# Fitting an antibody to a flavin reductase

The surface this antibody covers on flavin reductase from Micromonospora coxensis has two parts: an arginine-rich N-terminal loop, and helices that display both charged and hydrophobic side chains.

Target sequence: MVSGHLPRRPSWACRGCAEPWPCPAYRRRLRPAQQPLAVVVLTTQAVDAIRDLAEPPERVLRRFLWFTPLTEADCLAVLRSTGHA

Starting antibody Fv: VH: DVQLQESGPSLVKPSQTLSLTCSVTGDSITSDDWSWIRKFPGNRLEYMGFVIDNGNTGYNPSLKSRISITRDTSKNQYYLDLNSVTTEDTATYYCANLDNDYWGQGTLVTVSA VL: DIVLTQSPATLSVTPGNSVSLSCRASQSVRIYLHWYQQKSHESPRLLIKYAAYRESGIPSRFSGSGSGTDFTLSINSVETEDFGMYFCQQSYTENSTFGGGTKLEIK

Predicted structure:
């Protein structure tokens, strides 16, 4: 399971297009049926990225998840579960 | 319905360039990512590299000095060139779109004097 | 490179019995572990992605578990069409790697 649009660690730029991960191509290709798994994968990646990036955890989570169908309540629950309130 | 088919020589001499073609039908190669994978005798699989929708490539570091993946969008084909082959490059070569689990049927290439 | 070690190398089973196939990574790959099936004279086929998520069209007798370094593919009530090779693959690092495979054969 490998795509040319994948994050490069520790920079979290796309290894294929150099755009910040999640890159525009990845976001455009994401179908509604794939979104539940994508949220799980993107959340896992965001946790890894918090360790690699010198950015506030809330900003990293927003960068990775803003284009997903999370509700405001879902976003607050994610922040609480990661210990970043 | 997406189909991939490998073509090229089945026998290549050491020191030559192994060149393969993947012909894609049912999708445009400019709308997705395309890879080469090989399977050695003894069933070991190796990811070789990719070309993406904008034409950029990425390669397995162990092959980076010898590999080139290119495409011809007018023919809807992409290509593998592997330079300076040895008998250790004997394998079945697959073209694939791994994100969608589309594979060609594979082509055996033997590198022999 | 991350080495994936699959065990056993060969697993003999009578149809109807259940089996588990192991994949162990030399370092953590989190959930970025995928399982493929390859039957004789066929191309690989994705079964399980991200450790536990069954690909569309894959029978429910296939399931995956694990995270980090230890992963398992389970086949509940093996059917005759299940015999063949099984490979794990990690996509955690840019240099994706495959395991050496487990051959599932009829007892």
């Amino acid at each position: 399971m490998v795509s040319g649009h994948l994050p490069r660690r520790p920079s979290w730029a796309c290894r294929g297009c150099a755009e910040p991960w999640p890159c525009p191509a990845y976001r455009r290709r994401l179908r509604p049926a794939q979104q539940p798994l994508a949220v799980v994968v993107l959340t896992t990646q965001a946790v890894d990225a918090i360790r690699d990036l010198a950015e506030p955890p809330e900003r990293v989570l927003r960068r990775f998840l803003w284009f997903t169908p999370l509700t405001e309540a879902d976003c607050l629950a994610v922040l609480r579960s990661t210990g970043h309130a | 319905d997406v189909q991939l088919q490998e073509s090229g020589p089945s026998l290549v001499k050491p020191s030559q360039t192994l060149s393969l073609t993947c012909s894609v039908t049912g999708d445009s190669i400019t709308s997705d990512d395309w890879s080469w994978i090989r399977k050695f005798p003894g069933n070991r699989l190796e990811y070789m590299g990719f070309v993406i929708d904008n034409g950029n490539t990425g390669y397995n570091p162990s092959l980076k000095s010898r590999i080139s993946i290119t495409r011809d969008t007018s023919k809807n084909q992409y290509y593998l060139d592997l330079n300076s082959v040895t008998t250790e490059d004997t394998a079945t070569y697959y073209c694939a779109n791994l994100d969608n689990d589309y594979w060609g049927q594979g082509t055996l290439v033997t590198v022999s004097a | 490179d991350i080495v994936l070690t699959q065990s056993p190398a060969t697993l003999s089973v009578t149809p109807g019995n259940s089996v588990s196939l192991s994949c162990r990574a030399s370092q953590s790959v989190r959930i970025y572990l995928h399982w493929y099936q390859q039957k004789s004279h066929e191309s690989p086929r994705l079964l399980i992605k991200y450790a536990a998520y069954r690909e569309s069209g894959i029978p429910s007798r296939f399931s995956g578990s694990g995270s980090g370094t230890d992963f398992t593919l389970s086949i509940n009530s093996v059917e005759t069409e299940d015999f063949g090779m099984y490979f794990c693959q990690q996509s955690y690092t840019e240099n994706s790697t495959f395991g050496g495979g487990t051959k599932l054969e009829i007892k």

Every structure here, and every gain, loss or tie in binding, is computed rather than measured. Numbering runs sequentially along each chain, without an antibody numbering scheme. Each mutant is built on, and compared with, the best design so far, and only improvements carry forward.

## 1. Light-chain Lys49→Asn

The light-chain Lys49→Asn mutant is expected to bind about as well as the starting design. The shorter side chain keeps target Leu37 but no longer reaches target Met1. Other light-chain contacts with Met1 also go, perhaps offset by heavy-chain Asp99 engaging target Met1 and Ser3.

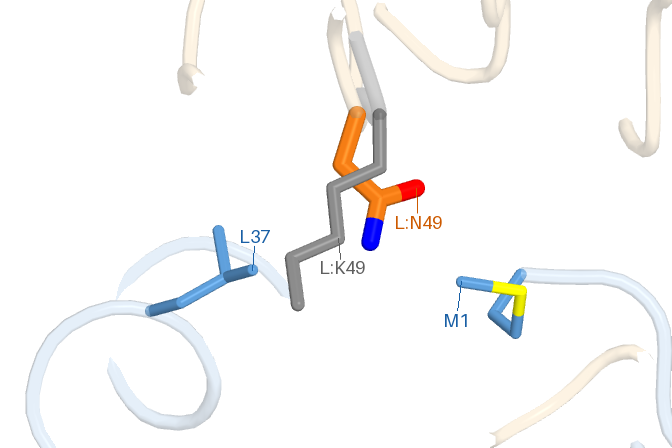
Light-chain Lys49→Asn, with the old side chain gray, the new one orange, and target Met1 and Leu37 blue. Dashes in these pictures mark polar contacts in a single prediction; the text follows the consensus of the predictions, so the two can differ.

## 2. Light-chain Tyr53→Pro/Tyr92→Asn

Light-chain Tyr53→Pro/Tyr92→Asn is predicted to strongly disfavor binding. Beforehand, the first tyrosine rests against target Leu37 and the second hydrogen-bonds to target Arg9. The mutant cannot be placed reliably on the target, and neither substitution can be singled out.

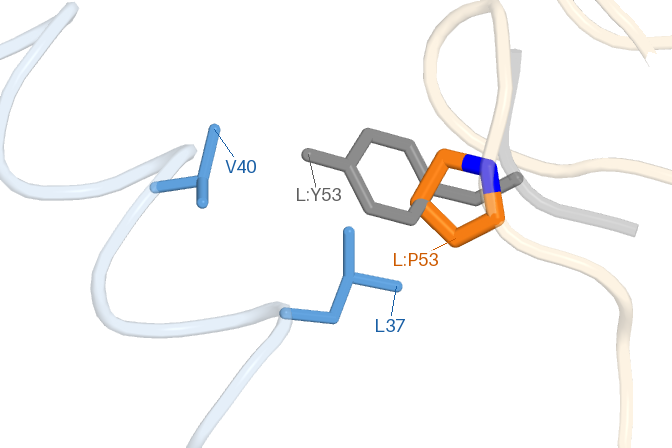
Light-chain Tyr53→Pro beside target Leu37 and Val40.

## 3. Light-chain Ser91→Thr

With light-chain Ser91→Thr, predicted binding is better, and the substitution is kept. This CDR-L3 serine only grazes target Met1 and Val2, whereas threonine, with its extra methyl group, packs against Val2. Light-chain Tyr53 also reaches target Val40. The added packing may outweigh lost hydrogen bonds to the target's Met1 backbone.

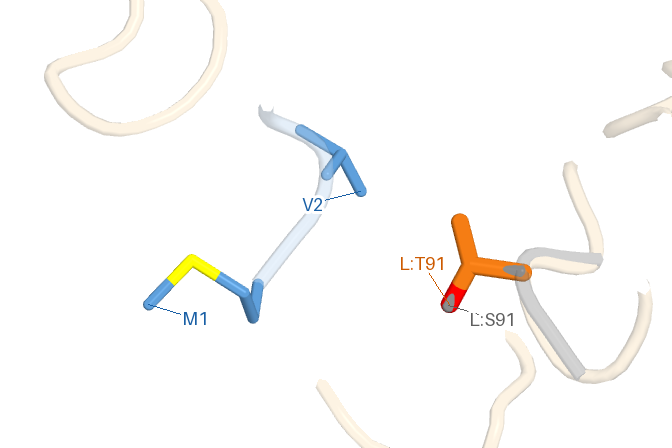
Light-chain Ser91→Thr beside target Met1 and Val2.

## 4. Heavy-chain Asp99→Tyr/light-chain Thr91→Ser

The heavy-chain Asp99→Tyr/light-chain Thr91→Ser mutant is expected to bind far less tightly. The CDR-H3 tyrosine leans on target Met1, which aspartate hardly touches, but serine gives up the packing on target Val2. Since the previous gain is undone simultaneously, tyrosine's own effect is unclear.

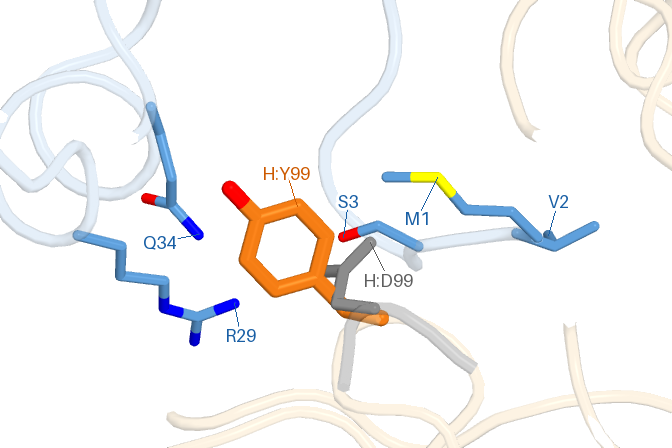
Heavy-chain Asp99→Tyr near target Met1, Val2 and Ser3.

## 5. Heavy-chain Asp33→Glu

Heavy-chain Asp33→Glu, in CDR-H1, is predicted to disfavor binding. Aspartate hydrogen-bonds to the target's Ser3 and Gly4 backbone and forms a salt bridge with its Arg29. Glutamate trades all this for a bridge to target Arg15. The charge is unchanged, so the network probably depends on side-chain length.

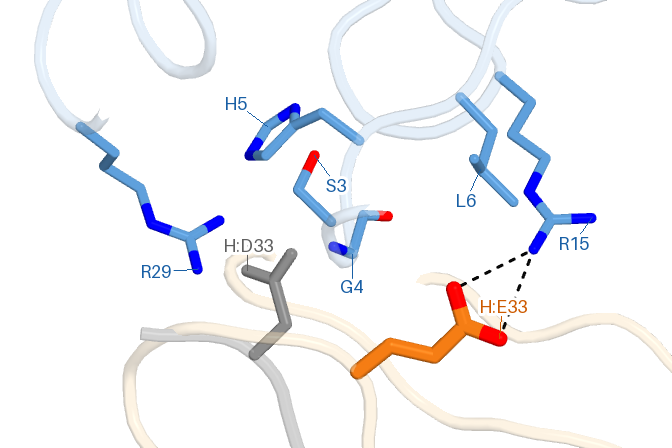
Heavy-chain Asp33→Glu among target Ser3, Gly4, Arg15 and Arg29.

## 6. Light-chain Ile31→Met

With light-chain Ile31→Met, computed binding is essentially unaffected. Either hydrophobic side chain lies against target Thr44. A new salt bridge from heavy-chain Asp53 to target Arg28 brings no evident benefit.

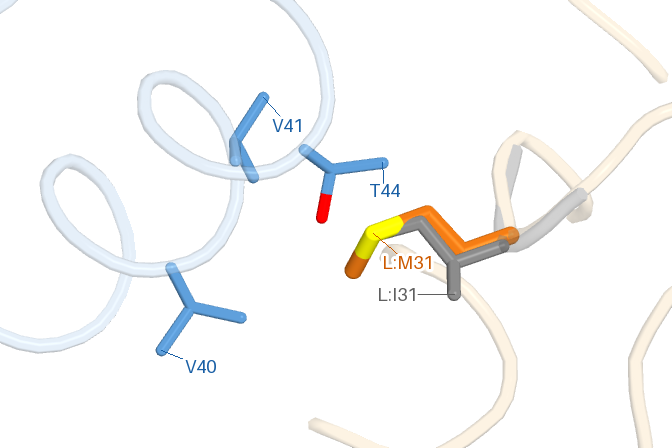
Light-chain Ile31→Met beside target Val40, Val41 and Thr44.

## 7. Light-chain Tyr92→Phe

The light-chain Tyr92→Phe mutant is expected to bind about as well as the best design so far. Both residues pack against target Arg9 and hydrogen-bond to it through their backbone, so the hydroxyl seems dispensable in this design.

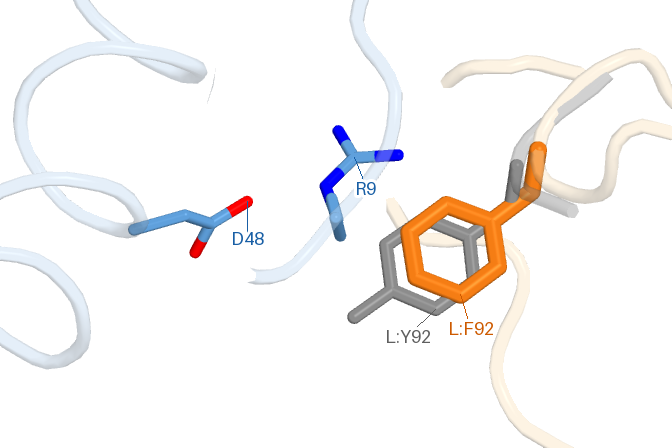
Light-chain Tyr92→Phe near target Arg9 and Asp48.

## 8. Heavy-chain Asp33→Glu/light-chain Tyr53→Ser

Heavy-chain Asp33→Glu/light-chain Tyr53→Ser strongly disfavors modelled binding, leaving no trustworthy structure of the complex. The drop exceeds that from glutamate alone, suggesting that the tyrosine's ring matters where it covers target Leu37 and Val40.

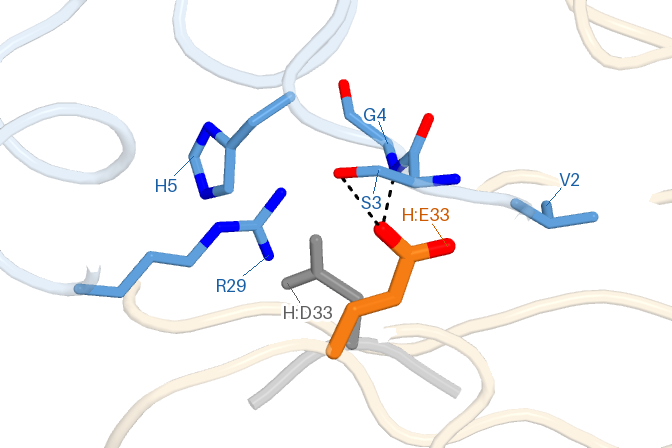
Heavy-chain Asp33→Glu near target Ser3, Gly4 and Arg29.

## 9. Heavy-chain Ser31→Asp

Under heavy-chain Ser31→Asp, predicted binding hardly changes. Both residues merely brush target Arg29, while neighboring heavy-chain Asp32 loses its salt bridge to that arginine. Extra negative charge apparently adds little without a close partner.

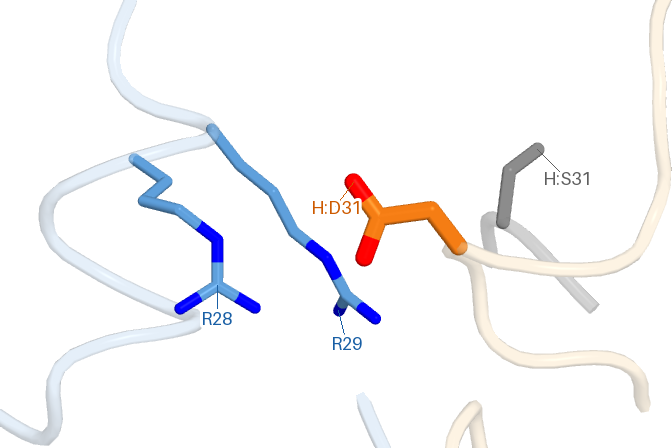
Heavy-chain Ser31→Asp near target Arg28 and Arg29.

## 10. Heavy-chain Asp33→Thr/light-chain Tyr92→Leu

The heavy-chain Asp33→Thr/light-chain Tyr92→Leu mutant is expected to bind much less tightly. It removes both the carboxylate that holds target Ser3, Gly4 and Arg29 and the ring that rests on target Arg9. No dependable bound arrangement emerges, and the two effects cannot be separated.

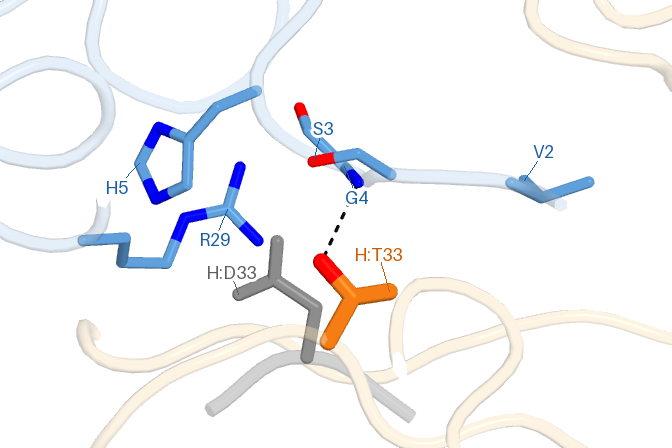
Heavy-chain Asp33→Thr near target Ser3, Gly4 and Arg29.

## 11. Light-chain Tyr32→His

Light-chain Tyr32→His, in CDR-L1, is predicted to favor binding and carries forward. Tyrosine hydrogen-bonds to target Arg9, while the smaller histidine bonds to target Thr44. Light-chain Arg30 and Ile31 gain packing on target Asp48 and Val41, respectively, suggesting that CDR-L1 settles more snugly against the helix.

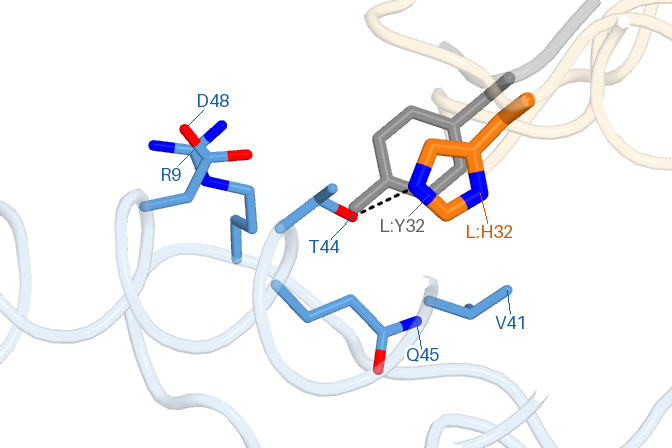
Light-chain Tyr32→His among target Arg9, Val41, Thr44 and Asp48.

## 12. Light-chain Thr91→Trp/Tyr92→Asn

With light-chain Thr91→Trp/Tyr92→Asn, computed binding is far worse. Tryptophan exchanges threonine's contact, now with target Met1, for target Ser3 and Leu6. Asparagine finds no stable partner, forfeiting tyrosine's hydrogen bonds to target Arg9 and Asp48. The added bulk, the lost bonds or both could be responsible.

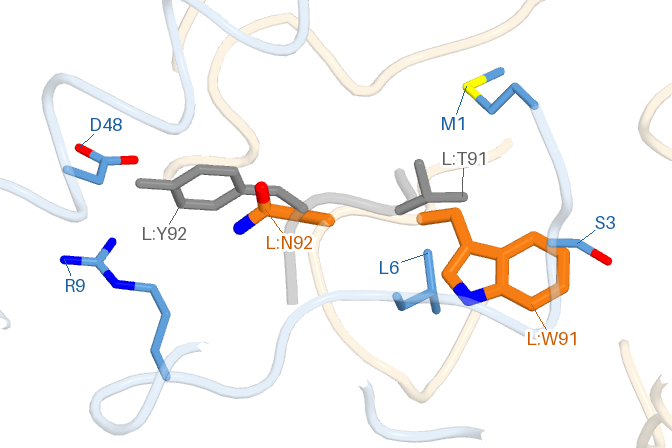
Light-chain Thr91→Trp/Tyr92→Asn among target Met1, Ser3, Leu6, Arg9 and Asp48.

## 13. Light-chain Thr91→Ser

The light-chain Thr91→Ser mutant is expected to roughly match the best design so far, so threonine stays. Packing simply shifts from target Met1 to Val2. Threonine's earlier advantage seems to depend on its surroundings, which now include light-chain His32.

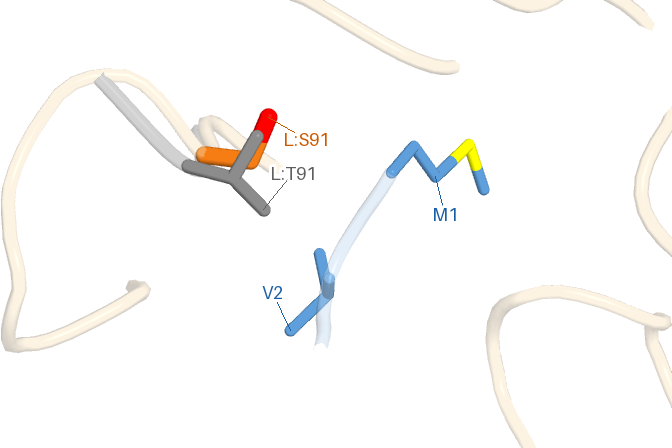
Light-chain Thr91→Ser beside target Met1 and Val2.

## 14. Light-chain Glu94→Trp

Light-chain Glu94→Trp, in CDR-L3, disfavors modelled binding. The backbone hydrogen bond to target Arg15 survives, but the salt bridge to target Arg8 gives way to packing. A large neutral ring appears to be a poor replacement for that charge pairing.

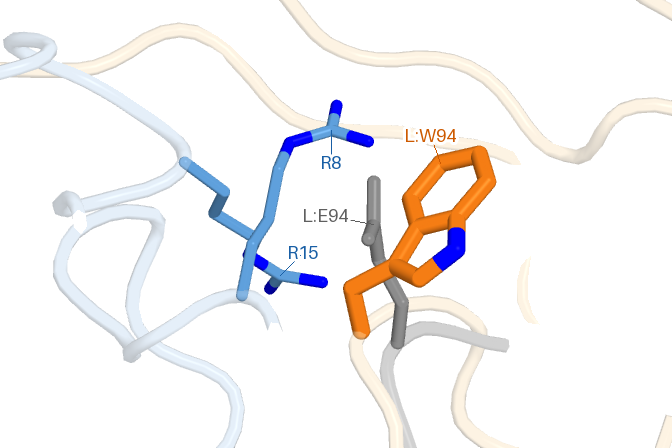
Light-chain Glu94→Trp beside target Arg8 and Arg15.

## 15. Heavy-chain Ile52→Asn

Under heavy-chain Ile52→Asn, predicted binding is much worse. This CDR-H2 isoleucine nestles against target Gly4, His5 and Gly16. Asparagine keeps only the Gly4 packing, though it hydrogen-bonds to the Gly16 backbone. Light-chain contacts with target Thr44 also rearrange. Hydrophobic fit seems more valuable here than the new polar bond.

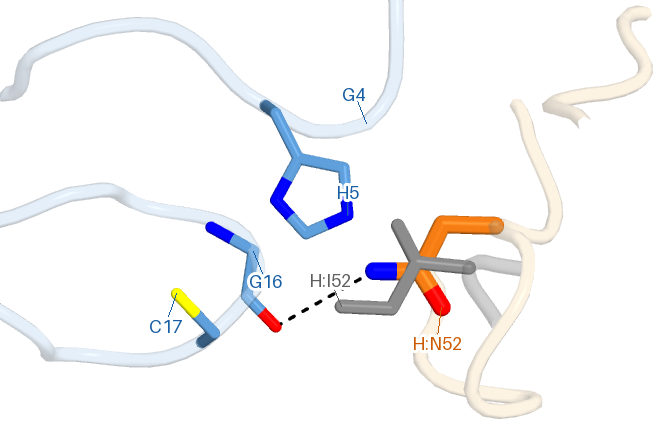
Heavy-chain Ile52→Asn among target Gly4, His5, Gly16 and Cys17.

## 16. Heavy-chain Asp53→Glu/light-chain Thr91→Ser

The heavy-chain Asp53→Glu/light-chain Thr91→Ser mutant is expected to bind more tightly, and both substitutions are kept. Glutamate retains aspartate's hydrogen bond to target His5 and salt bridge to target Arg29. Serine swaps packing on target Met1 for a hydrogen bond to its backbone. Because serine alone is neutral, the gain probably comes from glutamate or the combination, although glutamate's unchanged partners do not explain it.

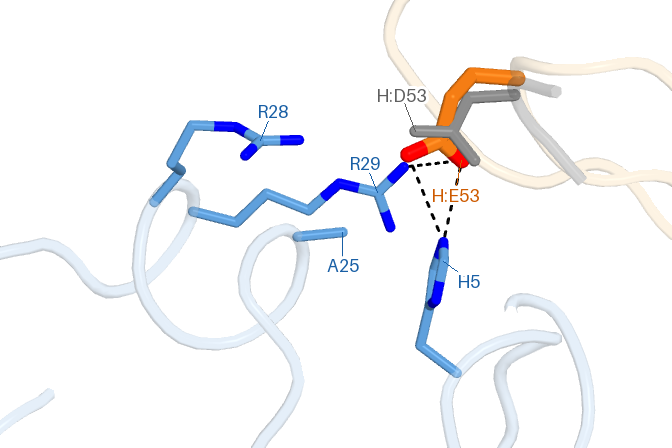
Heavy-chain Asp53→Glu among target His5, Ala25, Arg28 and Arg29.

## 17. Light-chain Ser91→Met

Light-chain Ser91→Met is predicted to disfavor binding. Methionine contacts target Val2 but sacrifices serine's hydrogen bond to the target's Met1 backbone. Heavy-chain Tyr47 loses its packing on Val2 and heavy-chain Asp99 its bond to Met1, so the longer side chain may crowd the target's N-terminus.

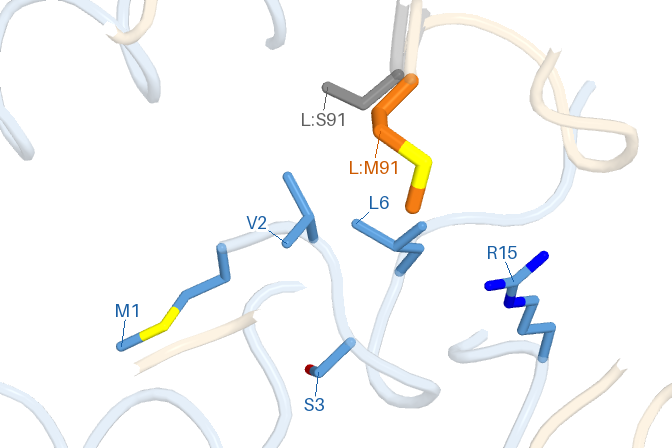
Light-chain Ser91→Met near target Met1, Val2 and Ser3.

## 18. Heavy-chain Phe50→Ser

With heavy-chain Phe50→Ser, computed binding is far worse. The CDR-H2 ring lies against target Gly4 and Arg15, whereas serine makes no lasting contact. It likely leaves a gap that new contacts elsewhere with target Met1 and Ser3 cannot make up for.

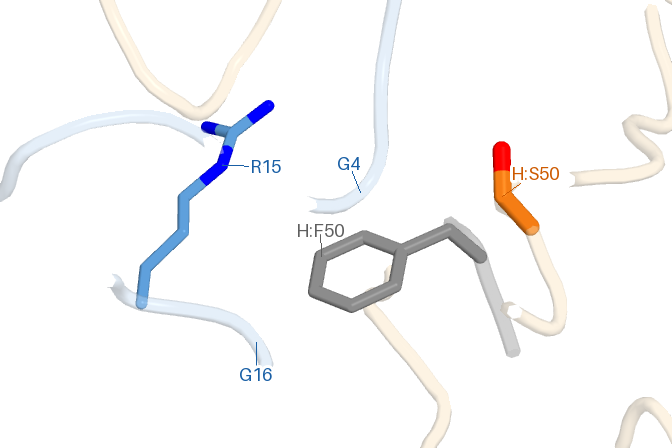
Heavy-chain Phe50→Ser beside target Gly4, Arg15 and Gly16.

## What this target wants

The best design overall is mutant 16, predicted to bind far better than the start. It carries heavy-chain Asp53→Glu and light-chain Tyr32→His, with light-chain position 91 back at serine.

Final sequence: VH: DVQLQESGPSLVKPSQTLSLTCSVTGDSITSDDWSWIRKFPGNRLEYMGFVIENGNTGYNPSLKSRISITRDTSKNQYYLDLNSVTTEDTATYYCANLDNDYWGQGTLVTVSA VL: DIVLTQSPATLSVTPGNSVSLSCRASQSVRIHLHWYQQKSHESPRLLIKYAAYRESGIPSRFSGSGSGTDFTLSINSVETEDFGMYFCQQSYTENSTFGGGTKLEIK

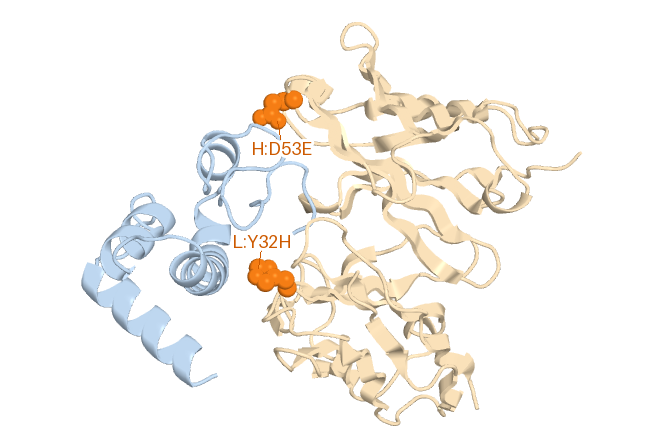
The final complex, with the target pale blue, the antibody pale orange, and heavy-chain Glu53 and light-chain His32 as orange spheres.

Against the target's loop glycines, Gly4 and Gly16, the predictions favor the hydrophobic surface of heavy-chain Phe50 and Ile52. Opposite its arginines they favor acids of suitable reach: short heavy-chain Asp33 and probably longer heavy-chain Glu53 at target Arg29, and light-chain Glu94 at target Arg8.

Along the helical face, they favor light-chain His32 bonding to target Thr44. Aromatic rings at light-chain positions 53 and 92 also look useful, though the evidence against removing them comes from paired substitutions. Light-chain position 91, beside target Met1 and Val2, does best with a small serine or threonine.

The predictions argue against crowding the target's N-terminus, making the hydrophobic CDR-H2 contacts polar, lengthening heavy-chain Asp33, or trading the salt bridge to target Arg8 for bulk.